Reading mutations in an antibody against a halobacterial output domain

The surface this antibody covers is a ridge of proline, valine and leucine, edged by acidic and polar side chains, on a halobacterial output domain-containing protein from Haloterrigena. The structures and outcomes here are all computed, with predicted models judged at the interface, and none is measured.

Target: MSRSQSSPITTEVVKEVAEQENVEPVELPPLYNAVDPASLEDLFDSSNSDVQVTFSYLEYQITVSDSGSIEVSLTQ

Starting antibody Fv: VH: QVQLQESGPGLVAPSQSLSITCTVSGFSLRYYNVNWVRQPPGKGLEWLGMITDGDRYNYNSALKSRLSISKDNSKSQVFLKMNSLHTDDTARYYCARVGYNTFLYWGQGTTLTVSS VL: DIVLTQSPASLSASVGETVTITCRASGNIYDDLAWYQQKQGKSPQLLVYSADDLLDGVPSRFSGSGSGTQYSLKINSLQPEDFGSYYCQHVTYYSVTFGGGTKLEIK

The two are predicted to dock like this:
Amino acid sequence: MSRSQSSPITTEVVKEVAEQENVEPVELPPLYNAVDPASLEDLFDSSNSDVQVTFSYLEYQITVSDSGSIEVSLTQ
Amino acid sequence: QVQLQESGPGLVAPSQSLSITCTVSGFSLRYYNVNWVRQPPGKGLEWLGMITDGDRYNYNSALKSRLSISKDNSKSQVFLKMNSLHTDDTARYYCARVGYNTFLYWGQGTTLTVSS
Amino acid sequence: DIVLTQSPASLSASVGETVTITCRASGNIYDDLAWYQQKQGKSPQLLVYSADDLLDGVPSRFSGSGSGTQYSLKINSLQPEDFGSYYCQHVTYYSVTFGGGTKLEIK
Repeated sequence: MSRSQSSPITTEVVKEVAEQENVEPVELPPLYNAVDPASLEDLFDSSNSDVQVTFSYLEYQITVSDSGSIEVSLTQ
Repeated sequence: QVQLQESGPGLVAPSQSLSITCTVSGFSLRYYNVNWVRQPPGKGLEWLGMITDGDRYNYNSALKSRLSISKDNSKSQVFLKMNSLHTDDTARYYCARVGYNTFLYWGQGTTLTVSS
Repeated sequence: DIVLTQSPASLSASVGETVTITCRASGNIYDDLAWYQQKQGKSPQLLVYSADDLLDGVPSRFSGSGSGTQYSLKINSLQPEDFGSYYCQHVTYYSVTFGGGTKLEIK
């Protein structure tokens, strides 16, 4: 999944997980228990960044990149 | 089905201590953080603090020396304690669940009056 | 810590008017901004999350916008039930910040 230029990557992660859970985003637990959203956005705003970040959120393993791609998989 | 309910003493004298309990249902305190917010009469919302899973505690820096938040997961309860009360602590006290970046679920609030 | 500066502090308007309330953040908050309505004697109620996402069940006359450090709540065709106070909010791992509030009075 690619994020749009106008949407933060963290918002897109939560929306993707909400779709997987079949709930509204506001029903999900805080993303900051899994990763610091501001730090992630700052990292990806860097013009010299070429990184992927992997973290767990609920029962999912999330991988995001500075290109805006998002991979969501069950950890089992 | 998500519910939060505050219960507290209503009226306390200055210099005494406050204890308010937030009883929750419909969600796990393992995944969701409960926050405390107060609102003096006619004024805005003031965040007091939160407790997350593990031993993390984050408090409003102005109140940190008087404030303690704890929880009991087996009873589904979160506790707010505040020492050395002033009349300025008169307010409605809320607990709220933090979900993704918002407080969707709030308790009804409980009023504390600090008066001689 | 992020500081939210909300304006105006109070506002009077007539039914049918369109009003706009603003919230300025002291640093980039990456659209992590919510808007709440609070009626007298009630708990705050979420209207908008993530800057521009309207909560299901909130009337479509409410809309949020903005990015970076500048955000707005717009109420089209103001109704009598829209009277009350409005707050913006930002949540981080370390703290929660509310704007100072806007009291909306219907003429």

HC and LC mark the antibody's heavy and light chains, and numbering is sequential along each chain. Residues without a chain label belong to the target. Each trial mutates the parent, the best design so far.

At the start, HC Y32 and HC Y100 lie along the ridge, which runs from P25 to P30. HC R97 forms a salt bridge with E27, HC N33 hydrogen-bonds to target Y32, and LC Y49 rests on P25 and V26.

Trial 1. Q: What happens with T to S at HC position 102 and V to P at LC position 91, both in third CDR loops? A: The predicted loss is large, and the parent stays. The original residues only graze V26 and target Y32, respectively, yet the variant cannot be placed on the target with confidence. Proline restricts the backbone and may distort its loop, though the two mutations cannot be separated.

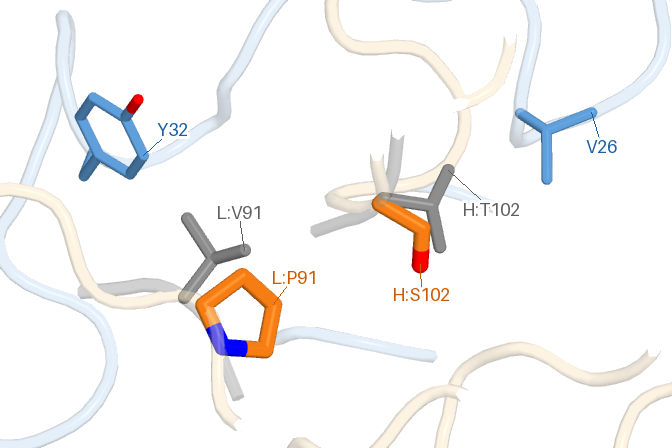
LC V to P at 91 and HC T to S at 102 are overlaid on the parent's pose near target V26 and Y32, with old side chains gray, new ones orange and target residues blue. Each close-up shows one of several predicted models, with close polar atoms joined by dashes; the discussion ignores those that don't recur across predictions.

Trial 2. Q: How does the design fare with V to G at HC position 98 and T to A at LC position 92, in the same loops? A: The pair is predicted to improve binding and is carried forward. Both positions contact the target only faintly, before and after. Elsewhere, LC D32 gains a hydrogen bond to S6 while HC Y100 loses one to T11. Smaller residues may let the loops settle differently, but the contacts offer no clear explanation.

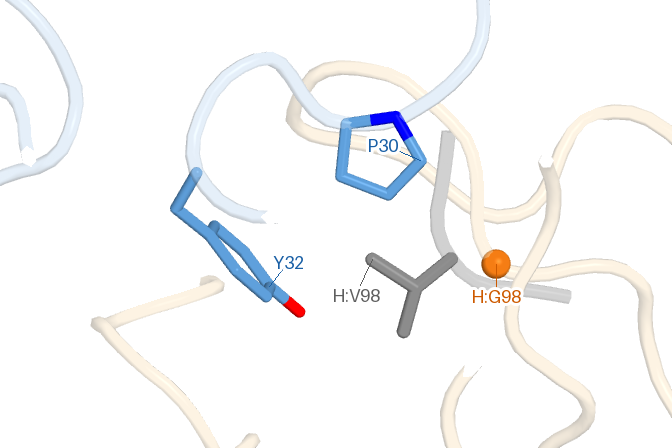
HC V to G at 98 is shown with target P30 and Y32.

Trial 3. Q: What follows from Y to T at HC position 31, in CDR-H1, and Y to R at LC position 49, in the framework? A: Binding is predicted to suffer greatly, so the parent stands. HC T31 retains P29 and a backbone hydrogen bond to target N33, but loses L58. LC R49 still lies on P25 and V26 without the tyrosine's hydrogen bond to E24. A flexible, charged side chain may cover this nonpolar patch less well than a ring.

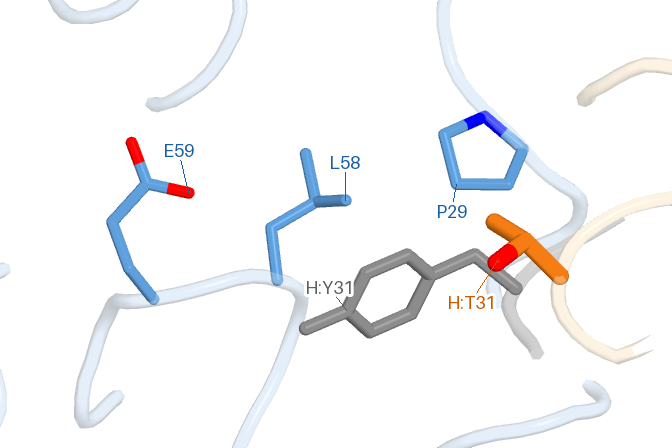
HC Y to T at 31 is shown with target P29, L58 and E59.

Trial 4. Q: What about Y to P at HC position 32, in CDR-H1, with L to M at HC position 104, in CDR-H3? A: This is a predicted loss and is dropped. HC Y32 lies against L28 and P29 and hydrogen-bonds to the E27 backbone, whereas proline holds no lasting contact. HC M104 keeps V26 but loses E27. The pose shifts and HC R97 loses its salt bridge, suggesting that the tyrosine helps position the antibody.

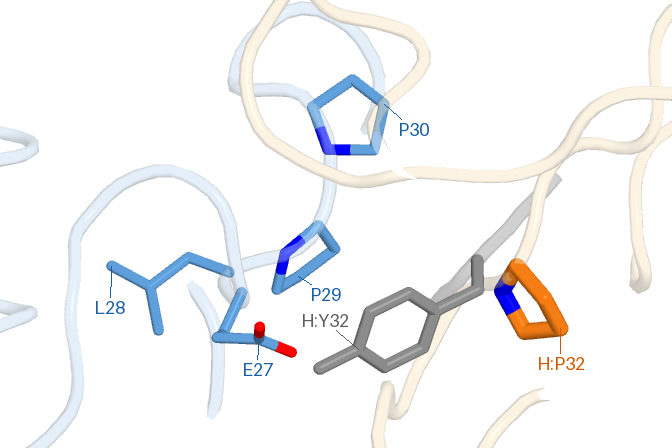
HC Y to P at 32 is shown with target E27, L28, P29 and P30.

Trial 5. Q: How do Y to H at HC position 31 and N to I at HC position 101, in CDR-H3, compare with the parent? A: Predicted binding is about the same, and the parent remains. HC H31 gives up P29 and L58, and HC I101 touches Q5 without the asparagine's hydrogen bonds to Q5 and S6. Those contacts may be dispensable, or offset by new ones from LC Y93 to D36 and P37.

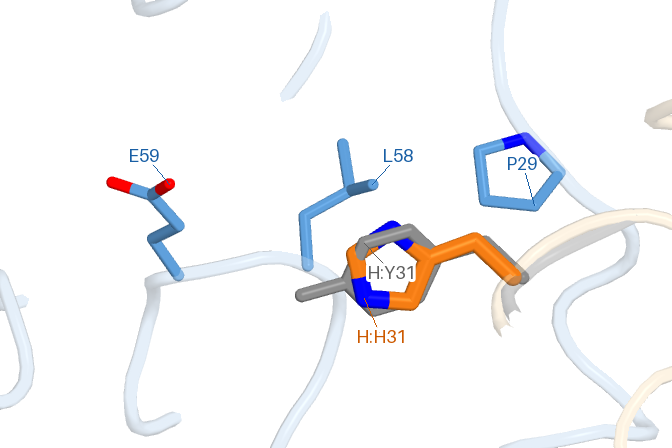
HC Y to H at 31 is shown with target P29, L58 and E59.

Trial 6. Q: What comes of Y to I at HC position 31 with D to N at HC position 53, in CDR-H2? A: A predicted gain makes this the new parent. HC I31 keeps P29 and the backbone bond to target N33, letting go of L58. Where the aspartate has no stable contact, HC N53 rests against target N33 and hydrogen-bonds to it. A neutral amide can both donate and accept such bonds, which may help, although neither mutation is tested alone.

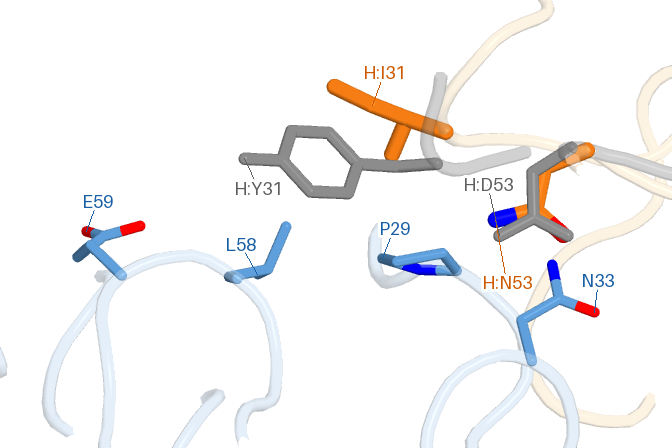
HC Y to I at 31 and D to N at 53 are shown with target P29, N33, L58 and E59.

Trial 7. Q: What is the effect of N to I at HC position 33, in CDR-H1, and Y to F at HC position 105, in CDR-H3? A: They are predicted to impair binding severely and are discarded. HC I33 replaces hydrogen bonds to target Y32 and N33 with nonpolar contact to those residues and P30. HC F105, lacking the hydroxyl that bonds to E27, falls out of contact, and the HC R97 salt bridge disappears too. Either polar group may be important.

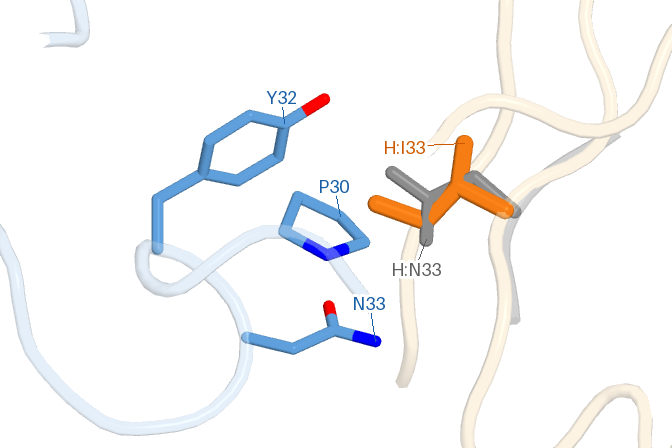
HC N to I at 33 is shown with target P30, Y32 and N33.

Trial 8. Q: How does Y to W at HC position 32 fare alongside Y to R at LC position 94, in CDR-L3? A: A large loss is predicted, leaving the parent in place. HC W32 covers E27, L28 and P29, but neither it nor HC R97 now hydrogen-bonds to the E27 backbone. LC R94 touches target Y32, as the tyrosine does. A bigger ring seems a poor substitute for a well-placed hydroxyl, though the arginine may share the cost.

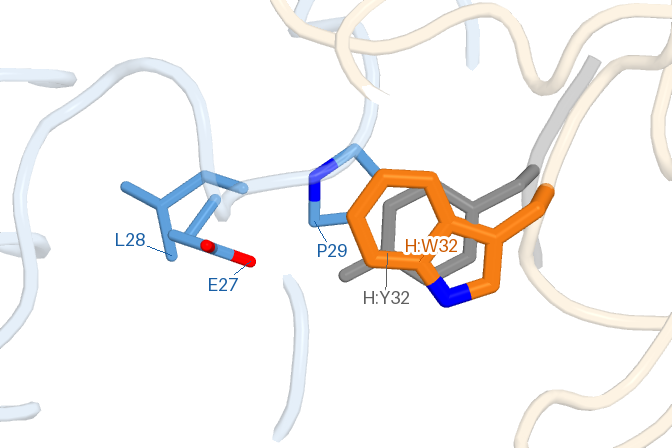
HC Y to W at 32 is shown with target E27, L28 and P29.

Trial 9. Q: What results from Y to G at LC position 30, in CDR-L1, and A to T at LC position 92? A: Predicted binding barely moves, and neither mutation is kept. Glycine loses the tyrosine's contact with S4, while the restored threonine leans on Q5, which alanine only brushes. These contacts with the target's N-terminal tail may count for little, or may cancel.

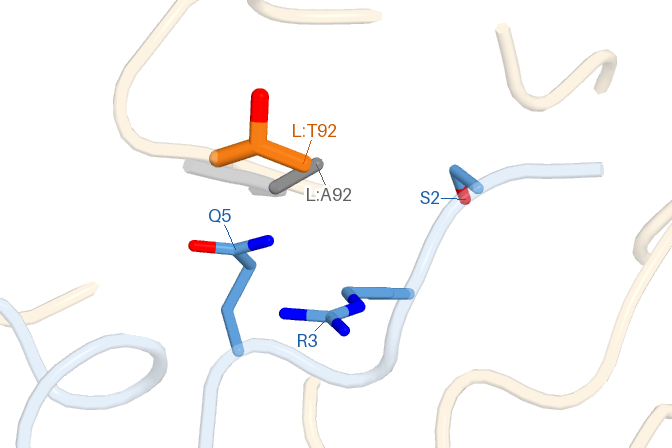
LC A to T at 92 is shown with target S2, R3 and Q5.

Trial 10. Q: What happens with Y to R at HC position 105 and Y to V at LC position 49? A: The pair is predicted to impair binding, so the parent holds. HC R105 trades the tyrosine's hydrogen bond and packing at E27 for a salt bridge. LC V49 reaches V26 but neither P25 nor E24, and HC Y100 also leaves P25. The new charge pair apparently does not make up for thinner coverage of the ridge.

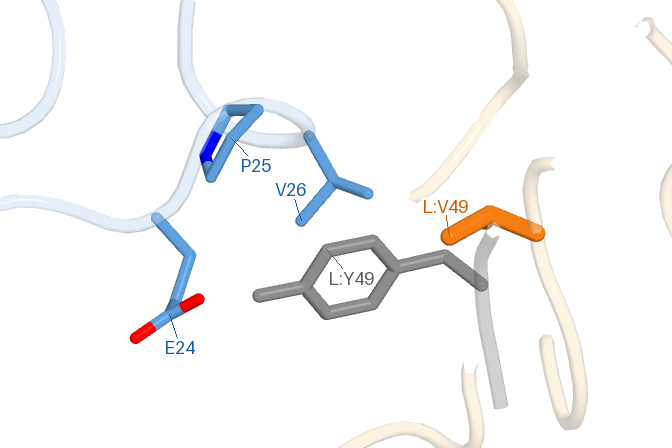
LC Y to V at 49 is shown with target E24, P25 and V26.

Trial 11. Q: What about Y to F at LC position 49 with L to Y at LC position 54, in CDR-L2? A: The prediction is essentially unchanged, as is the parent. LC F49 keeps V26 but loses P25 and the hydrogen bond to E24. LC position 54 goes from skimming E24 to no regular contact. Since valine loses the same contacts in a variant that fares worse, the aromatic ring may matter more than its hydroxyl.

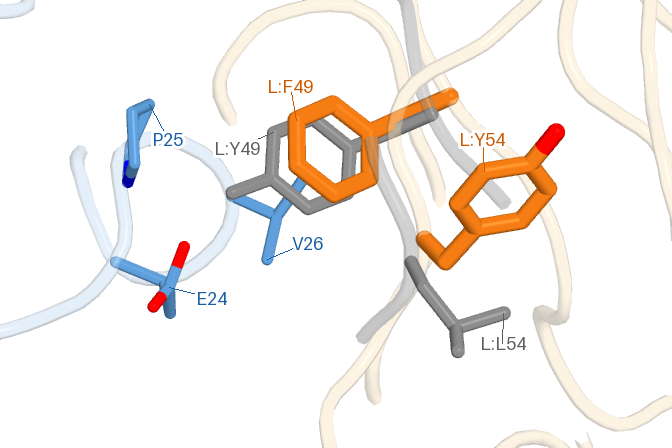
LC Y to F at 49 and L to Y at 54 are shown with target E24, P25 and V26.

Trial 12. Q: What follows from G to N at HC position 99, in CDR-H3, and Y to S at LC position 49? A: The result is a steep predicted loss, and both are dropped. The glycine sits lightly beside L28, P29 and P30, whereas HC N99 touches V26 and hydrogen-bonds to its backbone. LC S49 scarcely reaches V26, and HC L104 loses it. The added side chain may crowd the loop, and the missing ring may again be costly.

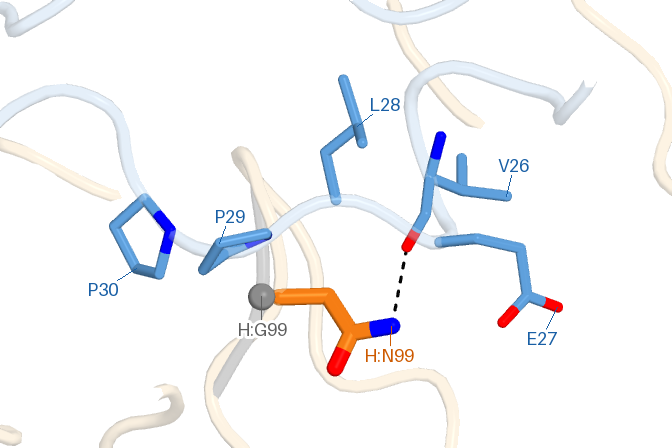
HC G to N at 99 is shown with target V26 through P30.

Trial 13. Q: How does the design respond to N to D at HC position 33 and Y to V at LC position 93, in CDR-L3? A: Binding is predicted to improve, and this becomes the parent. HC D33 preserves the hydrogen bonds to target Y32 and N33. LC V93 gives up D36 and P37, keeps R3 and target Y32, and adds Q5 plus a backbone-to-backbone hydrogen bond with R3. The compact side chain may let the tail lie closer, though the aspartate could also contribute.

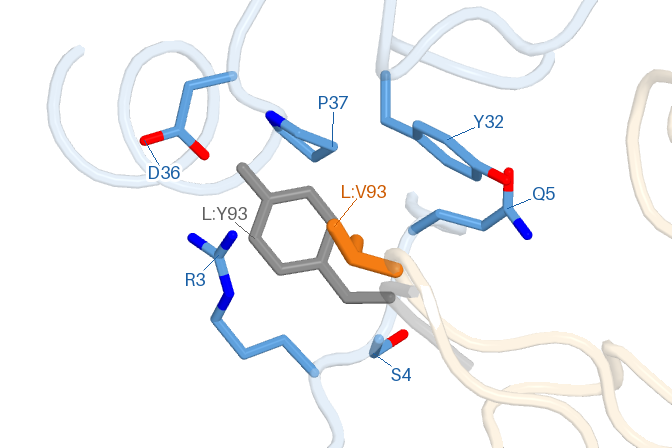
LC Y to V at 93 is shown with target R3, S4, Q5, Y32, D36 and P37.

Trial 14. Q: What comes of Y to R at HC position 100, in CDR-H3, with D to Q at LC position 32, in CDR-L1? A: The predicted loss is large, so the parent is retained. HC R100 keeps V14, P25 and the backbone bond with L28, and adds a hydrogen bond to T11. LC Q32 loses only faint contact with Q5 and S6, and HC T102 leaves V26. The contacts explain little, but a charge among nonpolar residues may be costly.

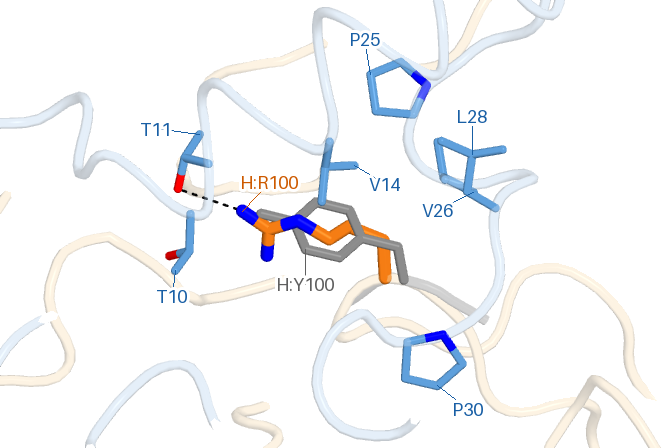
HC Y to R at 100 is shown with target T10, T11, V14, P25, V26, L28 and P30.

Trial 15. Q: What is the effect of T to R at HC position 102 and Y to H at LC position 30? A: These are predicted to impair binding and are not kept. HC R102 retains V26 and adds hydrogen bonds to the P25 and V26 backbone, while LC H30 still touches S4. However, HC Y100 and LC Y49 lose P25, and LC L46 loses V26. The long arginine may displace its neighbours' packing.

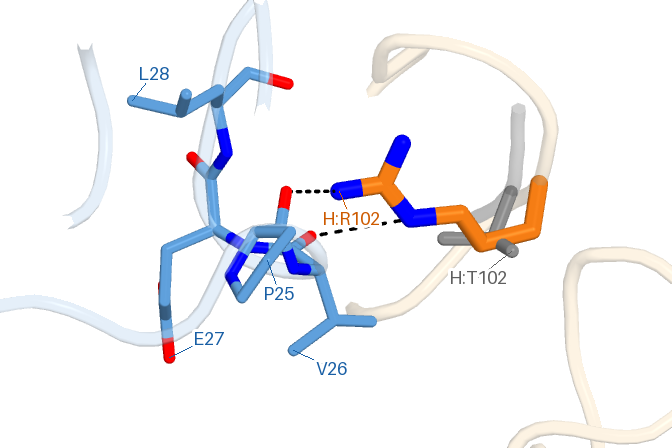
HC T to R at 102 is shown with target P25, V26, E27 and L28.

Trial 16. Q: How do Y to I at HC position 100 and L to K at LC position 55, in CDR-L2, fare? A: No clear change is predicted, and the parent stays. HC I100 keeps V14 and the L28 backbone bond, exchanging P25 for P30 and L31. LC K55 turns slight contact with E24 and V26 into packing, plus a salt bridge to E24. HC position 100 seems to accept another hydrophobic residue, unless the lysine masks a cost.

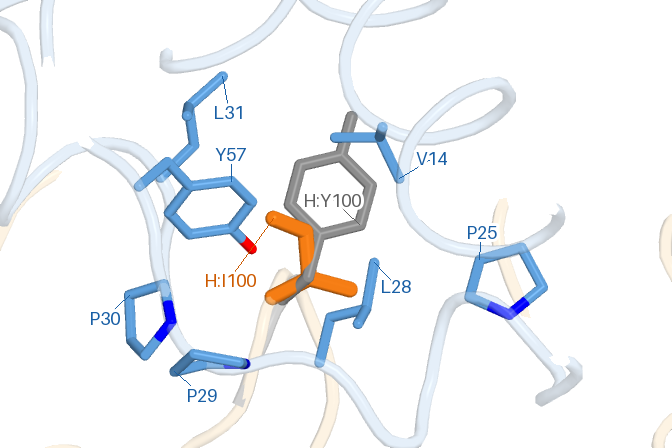
HC Y to I at 100 is shown with target V14, P25, L28, P30 and L31.

Trial 17. Q: What happens with D to V at HC position 33 and V to S at LC position 93? A: Predicted binding falls sharply, and both are discarded. HC V33 touches P30 but cannot make the aspartate's hydrogen bonds, and HC N53 loses its bond to target N33. LC S93 loses R3 and Q5 and only grazes target Y32. Both sites give up contacts, so either may be responsible.

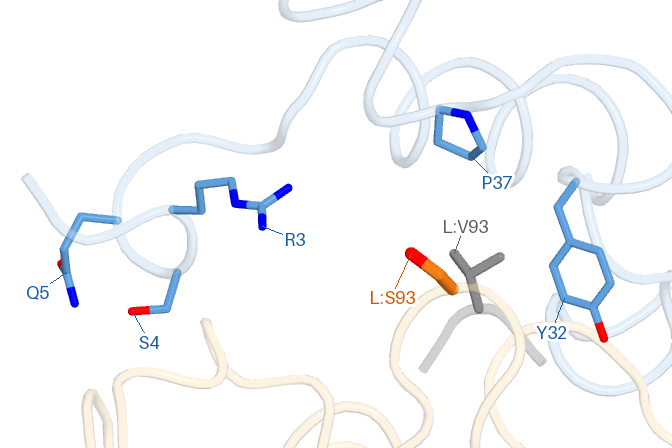
LC V to S at 93 is shown with target R3, S4, Q5, Y32 and P37.

Trial 18. Q: What about D to Y at HC position 33 with T to L at HC position 52, in CDR-H2? A: This pair brings a large predicted loss, and the parent stands. HC Y33 lies against target Y32 and N33 but hydrogen-bonds only to the latter. HC L52 loses the threonine's faint touch on target N33, and HC N53 loses that residue altogether. The added bulk probably disrupts this small polar network.

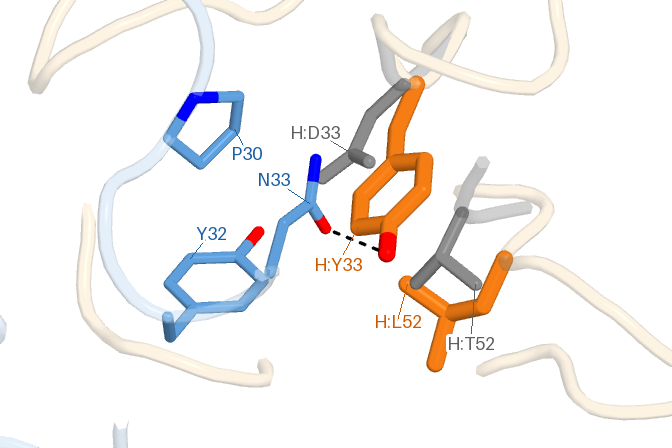
HC D to Y at 33 and T to L at 52 are shown with target P30, Y32 and N33.

The best design comes from trial 13, with a confidently modelled interface and a large predicted gain over the start. Its HC carries Y to I at 31, N to D at 33, D to N at 53 and V to G at 98. Its LC carries T to A at 92 and Y to V at 93.

Final design: VH: QVQLQESGPGLVAPSQSLSITCTVSGFSLRIYDVNWVRQPPGKGLEWLGMITNGDRYNYNSALKSRLSISKDNSKSQVFLKMNSLHTDDTARYYCARGGYNTFLYWGQGTTLTVSS VL: DIVLTQSPASLSASVGETVTITCRASGNIYDDLAWYQQKQGKSPQLLVYSADDLLDGVPSRFSGSGSGTQYSLKINSLQPEDFGSYYCQHVAVYSVTFGGGTKLEIK

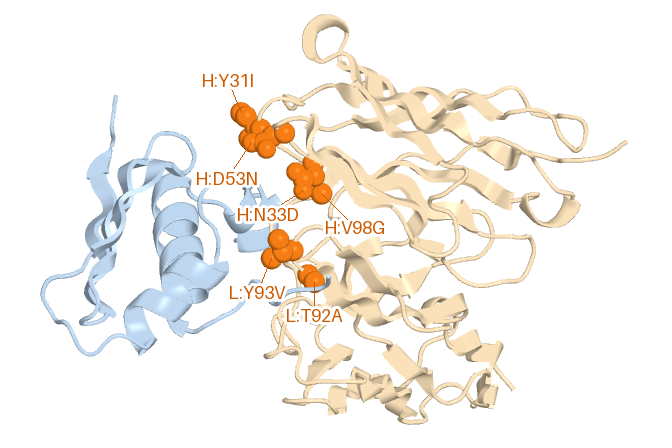
The final complex is shown with the target pale blue, the antibody pale orange and the side chains that differ from the start as orange spheres.

What does this target want? Every trial pairs two mutations, so preferences at single positions are inferences. The predictions favor hydrophobic cover on the ridge: an aromatic ring at LC 49 over V26, and tyrosine or perhaps isoleucine at HC 100 against V14, with its backbone bonded to L28. They favor surrounding E27 with HC Y32, HC R97 and HC Y105. Target Y32 and N33 suit short polar partners, namely aspartate or asparagine at HC 33 and asparagine at HC 53. Glycines at HC 98 and 99 appear to suit the loop beside the ridge, and valine at LC 93 suits the N-terminal tail.

The predictions argue against nonpolar or bulky residues at HC 33, proline at HC 32 or LC 91, and removing the ring at LC 49. Although the target is acidic, every variant that introduces an arginine is a predicted loss, even when it adds a hydrogen bond or salt bridge.